The target is a Crp/Fnr family transcriptional regulator from Pseudomonadota.

Target sequence: MKVENWLSLFPALDVIDNEVKTLLLNQTSLVHLEKGQVVFTSGSDCNRYLLVRSGRIRVQQVSRLGREITLYHIHDGEACILTTACLFARKPYPAMAITEVNTDVAVLPLHAFERAIAFSPDFRKFVMQAYGDRLTDMLMLIEEVVFTRLDVRLARKLLAMASSSGSIVGTHQELATELGSVREVVSRTLAEFERRGLIRRGIRTVDIIDWRALEVLAEDG

Starting binder: SAVLELRRRVADLLRALQAFIDDPSPDTDRAFRRAMREAQAAAEDYTDEVDRSGDDSPPQLARIQRELRNISRFWPQHIRLLLAA

Every structure and outcome here came from computational prediction, not measurement.

The first variant put serine in place of the binder's His78 and valine in place of Leu82, both on its third helix. The histidine had hydrogen-bonded to the target's Phe88 backbone, and the leucine had touched target Arg124 and Met128. Benchmarked against the start, the variant ranked higher for predicted binding and became the working design. Val82 kept both partners, while Ser78 met target Met128 and hydrogen-bonded to Tyr131. Smaller side chains may have let the helix settle closer.

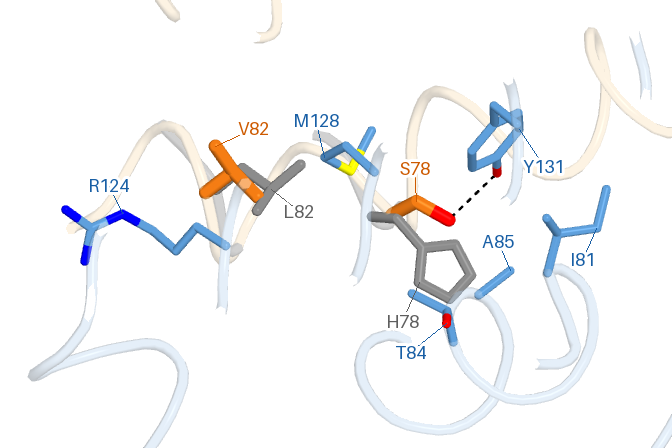
Ser78 and Val82 near target Arg124, Met128 and Tyr131, with old side chains gray, new ones orange and target residues blue. In every panel, a dashed line is a polar contact in that particular model; the discussion ignores those that don't recur across predictions.

Next came leucine in place of Tyr46 and arginine in place of Gln60. Both originals touched target Val145, and the glutamine also reached Leu141 and hydrogen-bonded to Glu144. In a word, the prediction was neutral, so the working design stood. Only Arg60's contact with Val145 survived, suggesting the others were dispensable.

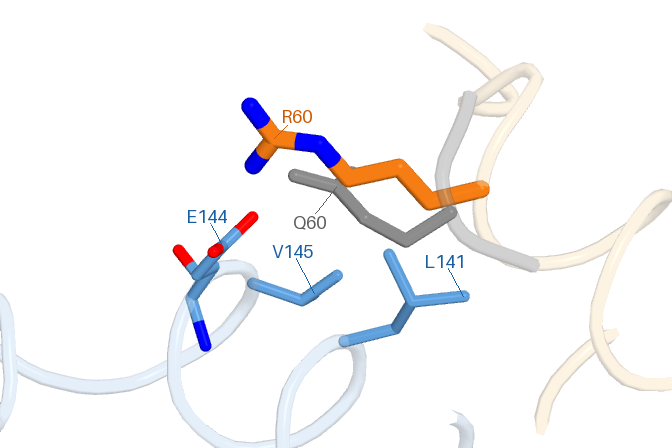
Arginine at 60 with target Leu141, Glu144 and Val145.

Phenylalanine in place of Leu13, proline in place of Gln60 and valine in place of Leu68 altered residues touching target Leu135, the Leu141–Val145 stretch and Met138, respectively. This variant was predicted to associate less readily and was dropped. Phe13 kept Leu135, but Val68 hardly reached Met138, and Pro60 held only Val145. Thinner packing or proline's strain on the helix could have been responsible.

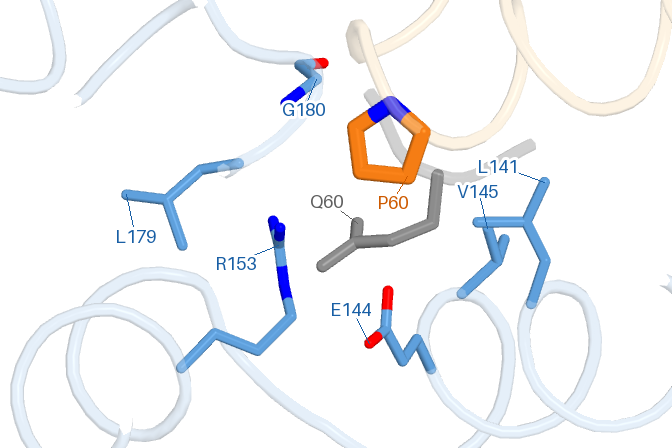
Proline at 60 with target Leu141, Glu144 and Val145.

Another variant had tryptophan in place of Leu14, which touched target Leu135; phenylalanine in place of Ser78, the partner of target Tyr131; and tyrosine in place of Arg80, which grazed target Phe88. These edits were expected to weaken binding and were discarded. Trp14 added hydrogen bonds to target Gly132 and Thr136, but Phe78 lost Tyr131, Tyr80 found no steady partner, and the binder shifted. The added bulk may have displaced it.

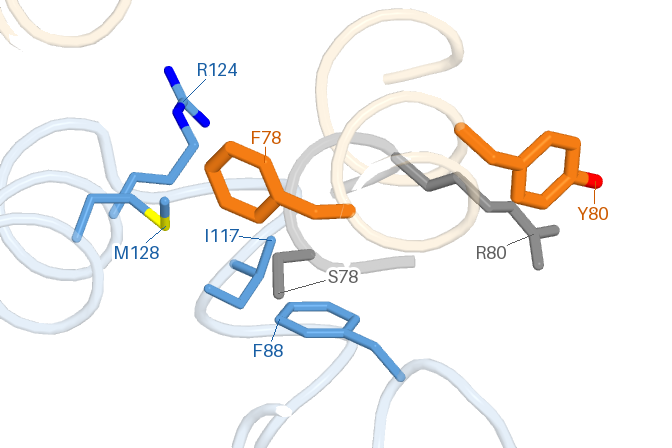
Phe78 and Tyr80 with target Phe88, Ile117, Arg124 and Met128.

Arginine in place of Gln18, which brushed target Gln129, came with leucine in place of Phe74, which lay against target Ile81, Leu82 and Ala85. The computed result matched the working design, which stayed. Arg18 made little contact and Leu74 kept all three partners, so that hydrophobic patch apparently needed no aromatic ring.

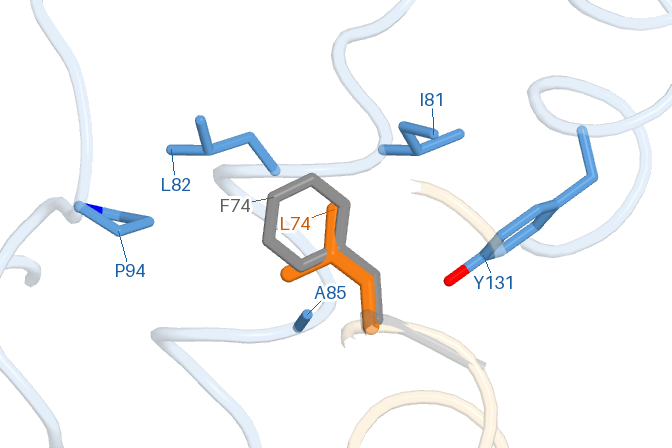
Leucine at 74 with target Ile81, Leu82, Ala85 and Tyr131.

Then came lysine in place of Leu17, histidine in place of Leu81 and glutamate in place of Ala85. The originals touched target Tyr131 and Leu135, Phe88 and Ile117, and Arg124, respectively. The binder was modelled as far less sticky, and the edits were dropped. Lys17 met only target Gly132, His81 hydrogen-bonded to Phe88's backbone but lost Ile117, and Glu85 had no steady partner. Bringing sizable polar or charged groups to a largely oily surface was probably costly.

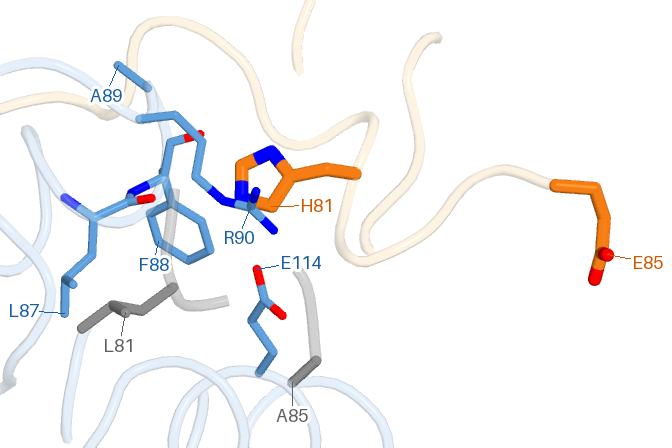
His81 and Glu85 with target Leu87, Phe88, Arg90 and Glu114.

Arginine in place of Gln60 returned alongside isoleucine in place of Ser78, changing the hydrogen-bond partners of target Glu144 and Tyr131. The pair ranked below the working design for predicted binding and was set aside. Arg60 formed a salt bridge with Glu144, but Ile78 could not hydrogen-bond, and the binder shifted. Since Arg60 had been tolerated earlier, isoleucine was the likelier cause in this setting.

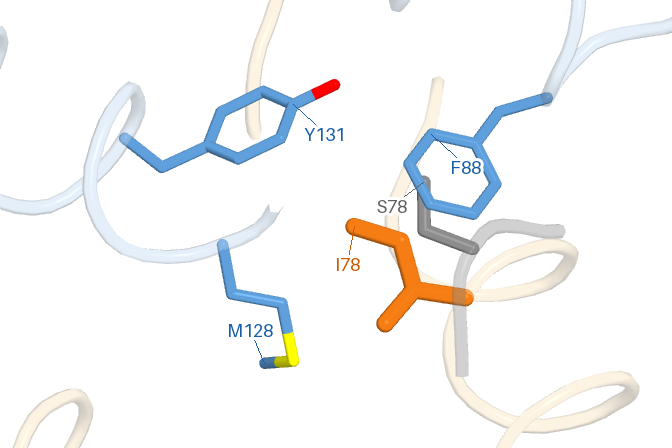
Isoleucine at 78 with target Phe88, Met128 and Tyr131.

Leucine in place of Gln77, which touched target Ala85 and Ala89, was paired with valine in place of Ser78, beside target Met128 and Tyr131. The one-word forecast was worse, and neither was kept. Leu77 retained only Ala89. Val78 kept its neighbors, but Tyr131 lost its hydrogen bonds to that side chain and to the binder's backbone at 74 and 75, a plausible cost.

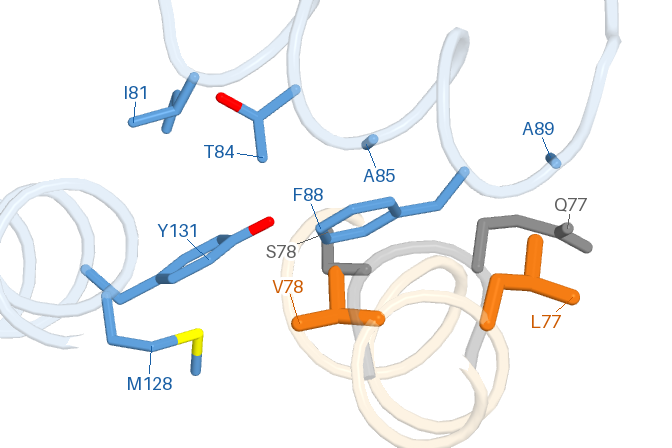
Leu77 and Val78 with target Ala85, Ala89, Met128 and Tyr131.

On the first helix, tryptophan in place of Arg7 changed a residue that touched target Ile142 and formed a salt bridge with Glu143, while serine in place of Leu14 changed a neighbor of target Leu135. Association was predicted to be about as ready as before, leaving the working design unchanged. Trp7 touched both partners and hydrogen-bonded to Glu143, perhaps compensating for the salt bridge. Ser14 still reached Leu135.

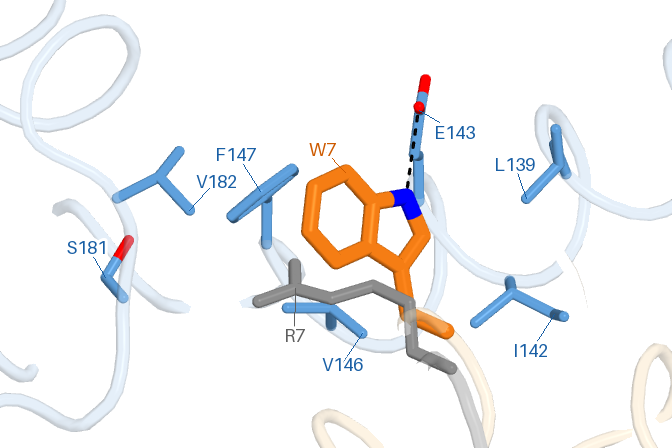
Tryptophan at 7 with target Ile142, Glu143 and Val146.

Proline in place of Ile21, which rested on target Lys125, Met128 and Gln129, came with histidine in place of Asn70, which skimmed target Leu71 and Tyr72. Binding was expected to be much weaker, and the variant was dropped. His70 stayed marginal, Pro21 lost Gln129, and the binder's backbone again lost its bonds to target Tyr131. Proline, lacking a backbone hydrogen to donate, may have distorted the first helix.

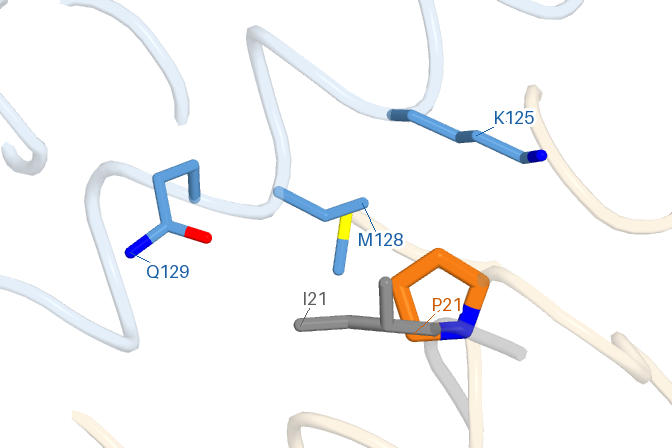
Proline at 21 with target Lys125, Met128 and Gln129.

Three third-helix edits followed: asparagine in place of Glu67, isoleucine in place of Phe74 and alanine in place of Ile79. The glutamate had formed a salt bridge with target Arg134, the phenylalanine had covered the target's Ile81 patch, and the isoleucine had grazed target Met128. The computed comparison favored this variant, making it the working design. Asn67 traded the salt bridge for a hydrogen bond to target Leu71's backbone, Ile74 kept the patch and packed against Tyr131, and Ala79 made no steady contact. A snugger fit was plausible, though no edit could be credited alone.

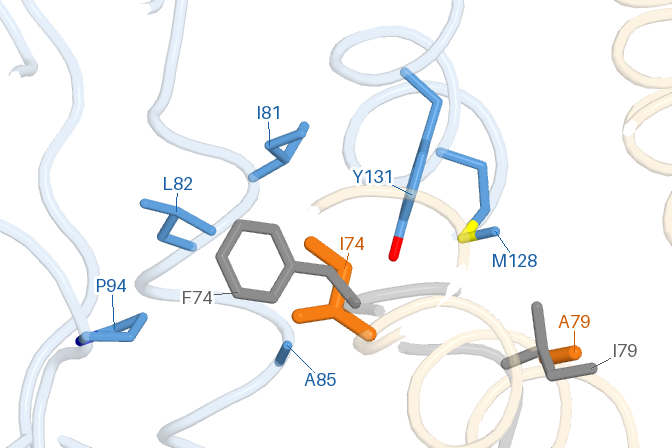
Ile74 and Ala79 with target Ile81, Leu82, Ala85, Met128 and Tyr131.

Next were asparagine in place of Leu17, which touched target Tyr131 and Leu135, and alanine in place of Leu81, which touched target Phe88, Phe113 and Ile117. The binder was predicted to be stickier, and both edits were carried forward. Asn17 retained only Tyr131 and Ala81 only Phe88, so their contacts did not explain the gain. Unlike the earlier lysine and histidine, these compact residues may have eased crowding.

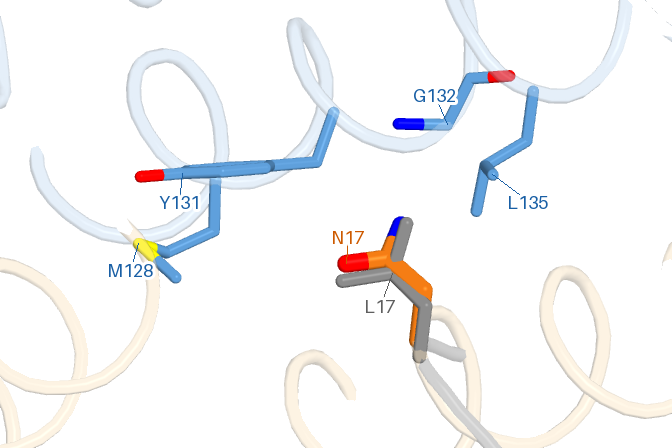
Asparagine at 17 with target Met128, Tyr131, Gly132 and Leu135.

Arginine in place of Ala11, leucine in place of Ile74 and isoleucine in place of Ser78 changed contacts with target Leu139, the Ile81 patch and Tyr131, respectively. The variant ranked about level with the working design for predicted binding and was not adopted. Arg11 scarcely met Leu139, Leu74 kept its partners, and Ile78 lost the hydrogen bond but reached target Val127. The trimmed helix may now have accommodated isoleucine, making serine's advantage dependent on context.

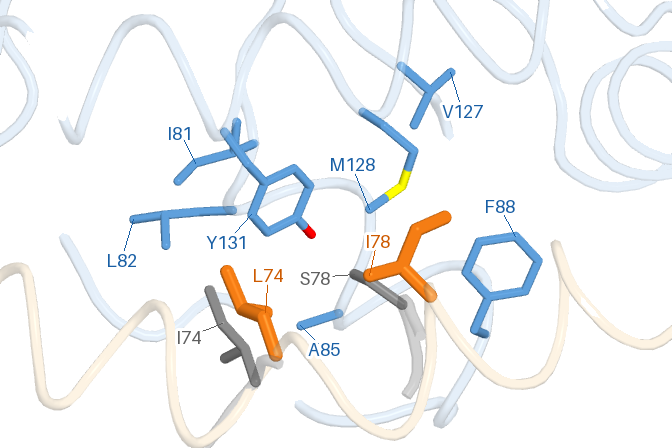
Leu74 and Ile78 with target Ile81, Phe88, Val127 and Tyr131.

Leucine in place of Ala79, which grazed target Met128, accompanied arginine in place of Ala85, the binder's last residue, which touched target Ile117 and Arg124. The prediction, in a word, was worse, and both were dropped. Leu79 found no steady partner, while Arg85 exchanged Ile117 for Ala118 and remained beside Arg124. Like charges may have repelled, although glutamate here had also appeared in a losing variant.

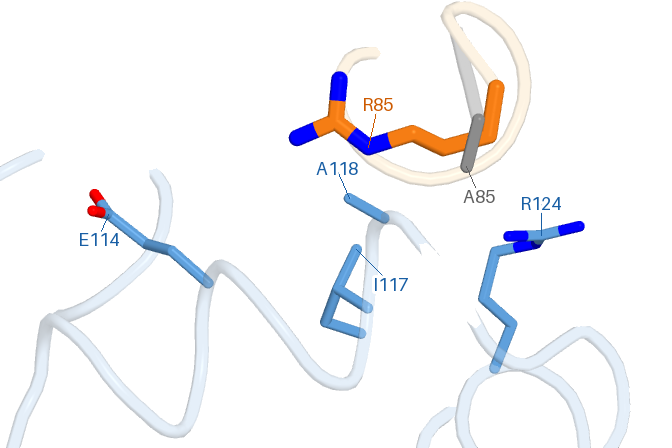
Arginine at 85 with target Glu114, Ile117, Ala118 and Arg124.

Serine in place of Gln18, on the fringe of target Gln129, came with phenylalanine in place of Ala85, beside target Ile117 and Arg124. The variant was modelled to associate about as readily, so the working design remained. Ser18 had no steady contact, and Phe85 kept both partners while adding target Ala118. This end apparently tolerated uncharged bulk.

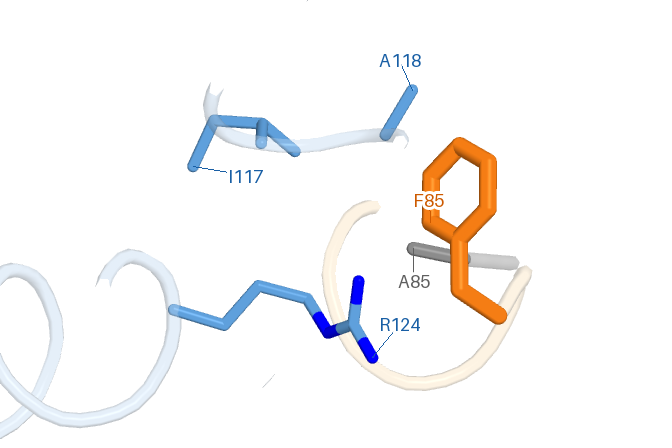
Phenylalanine at 85 with target Ile117, Ala118 and Arg124.

Isoleucine in place of Leu13, methionine in place of Asn67 and tyrosine in place of Gln77 altered the neighbors of target Leu135, Leu71 and Met138, and Ala89, respectively. They were expected to leave binding much the same and were not kept. All those neighbors remained, Met67 traded its hydrogen bond for contact with target Tyr72, and Tyr77 reached target Lys91. Extra packing may have offset the lost bond.

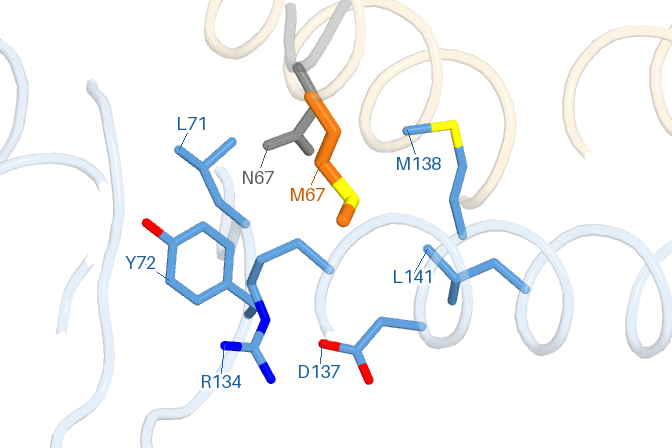
Methionine at 67 with target Leu71, Tyr72 and Met138.

The best design overall combined Asn17, Asn67, Ile74, Ser78, Ala79, Ala81 and Val82. It ranked far above the start for predicted binding, with a confidently modelled interface.

Final binder: SAVLELRRRVADLLRANQAFIDDPSPDTDRAFRRAMREAQAAAEDYTDEVDRSGDDSPPQLARIQRNLRNISRIWPQSARAVLAA

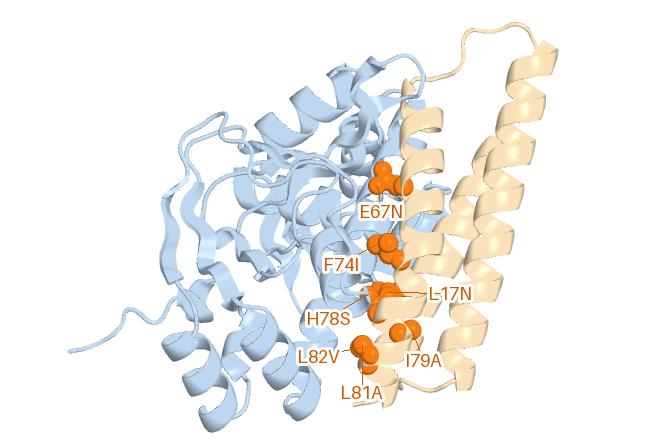
The final complex, with the target pale blue, the binder pale orange and changed side chains as orange spheres.

For this target, the predictions favored hydrophobic coverage of its helical stretch from Met128 to Val146, supplied by binder residues such as Val10, Leu13, Ile21, Ile64, Leu68 and Trp75. They also favored isoleucine or leucine at binder position 74, against target Ile81, Leu82 and Ala85, and compact residues at 17, 78, 79, 81 and 82. Serine at 78, hydrogen-bonded to target Tyr131, was the most dependable choice there. Asparagine or methionine at 67 suited target Leu71, while the original salt bridges at 7 and 67 appeared replaceable.

The predictions argued against proline in the contacting helices, phenylalanine at 78, lysine at 17, histidine at 81 and either charge at 85. Because edits always came in groups, each preference remained an inference.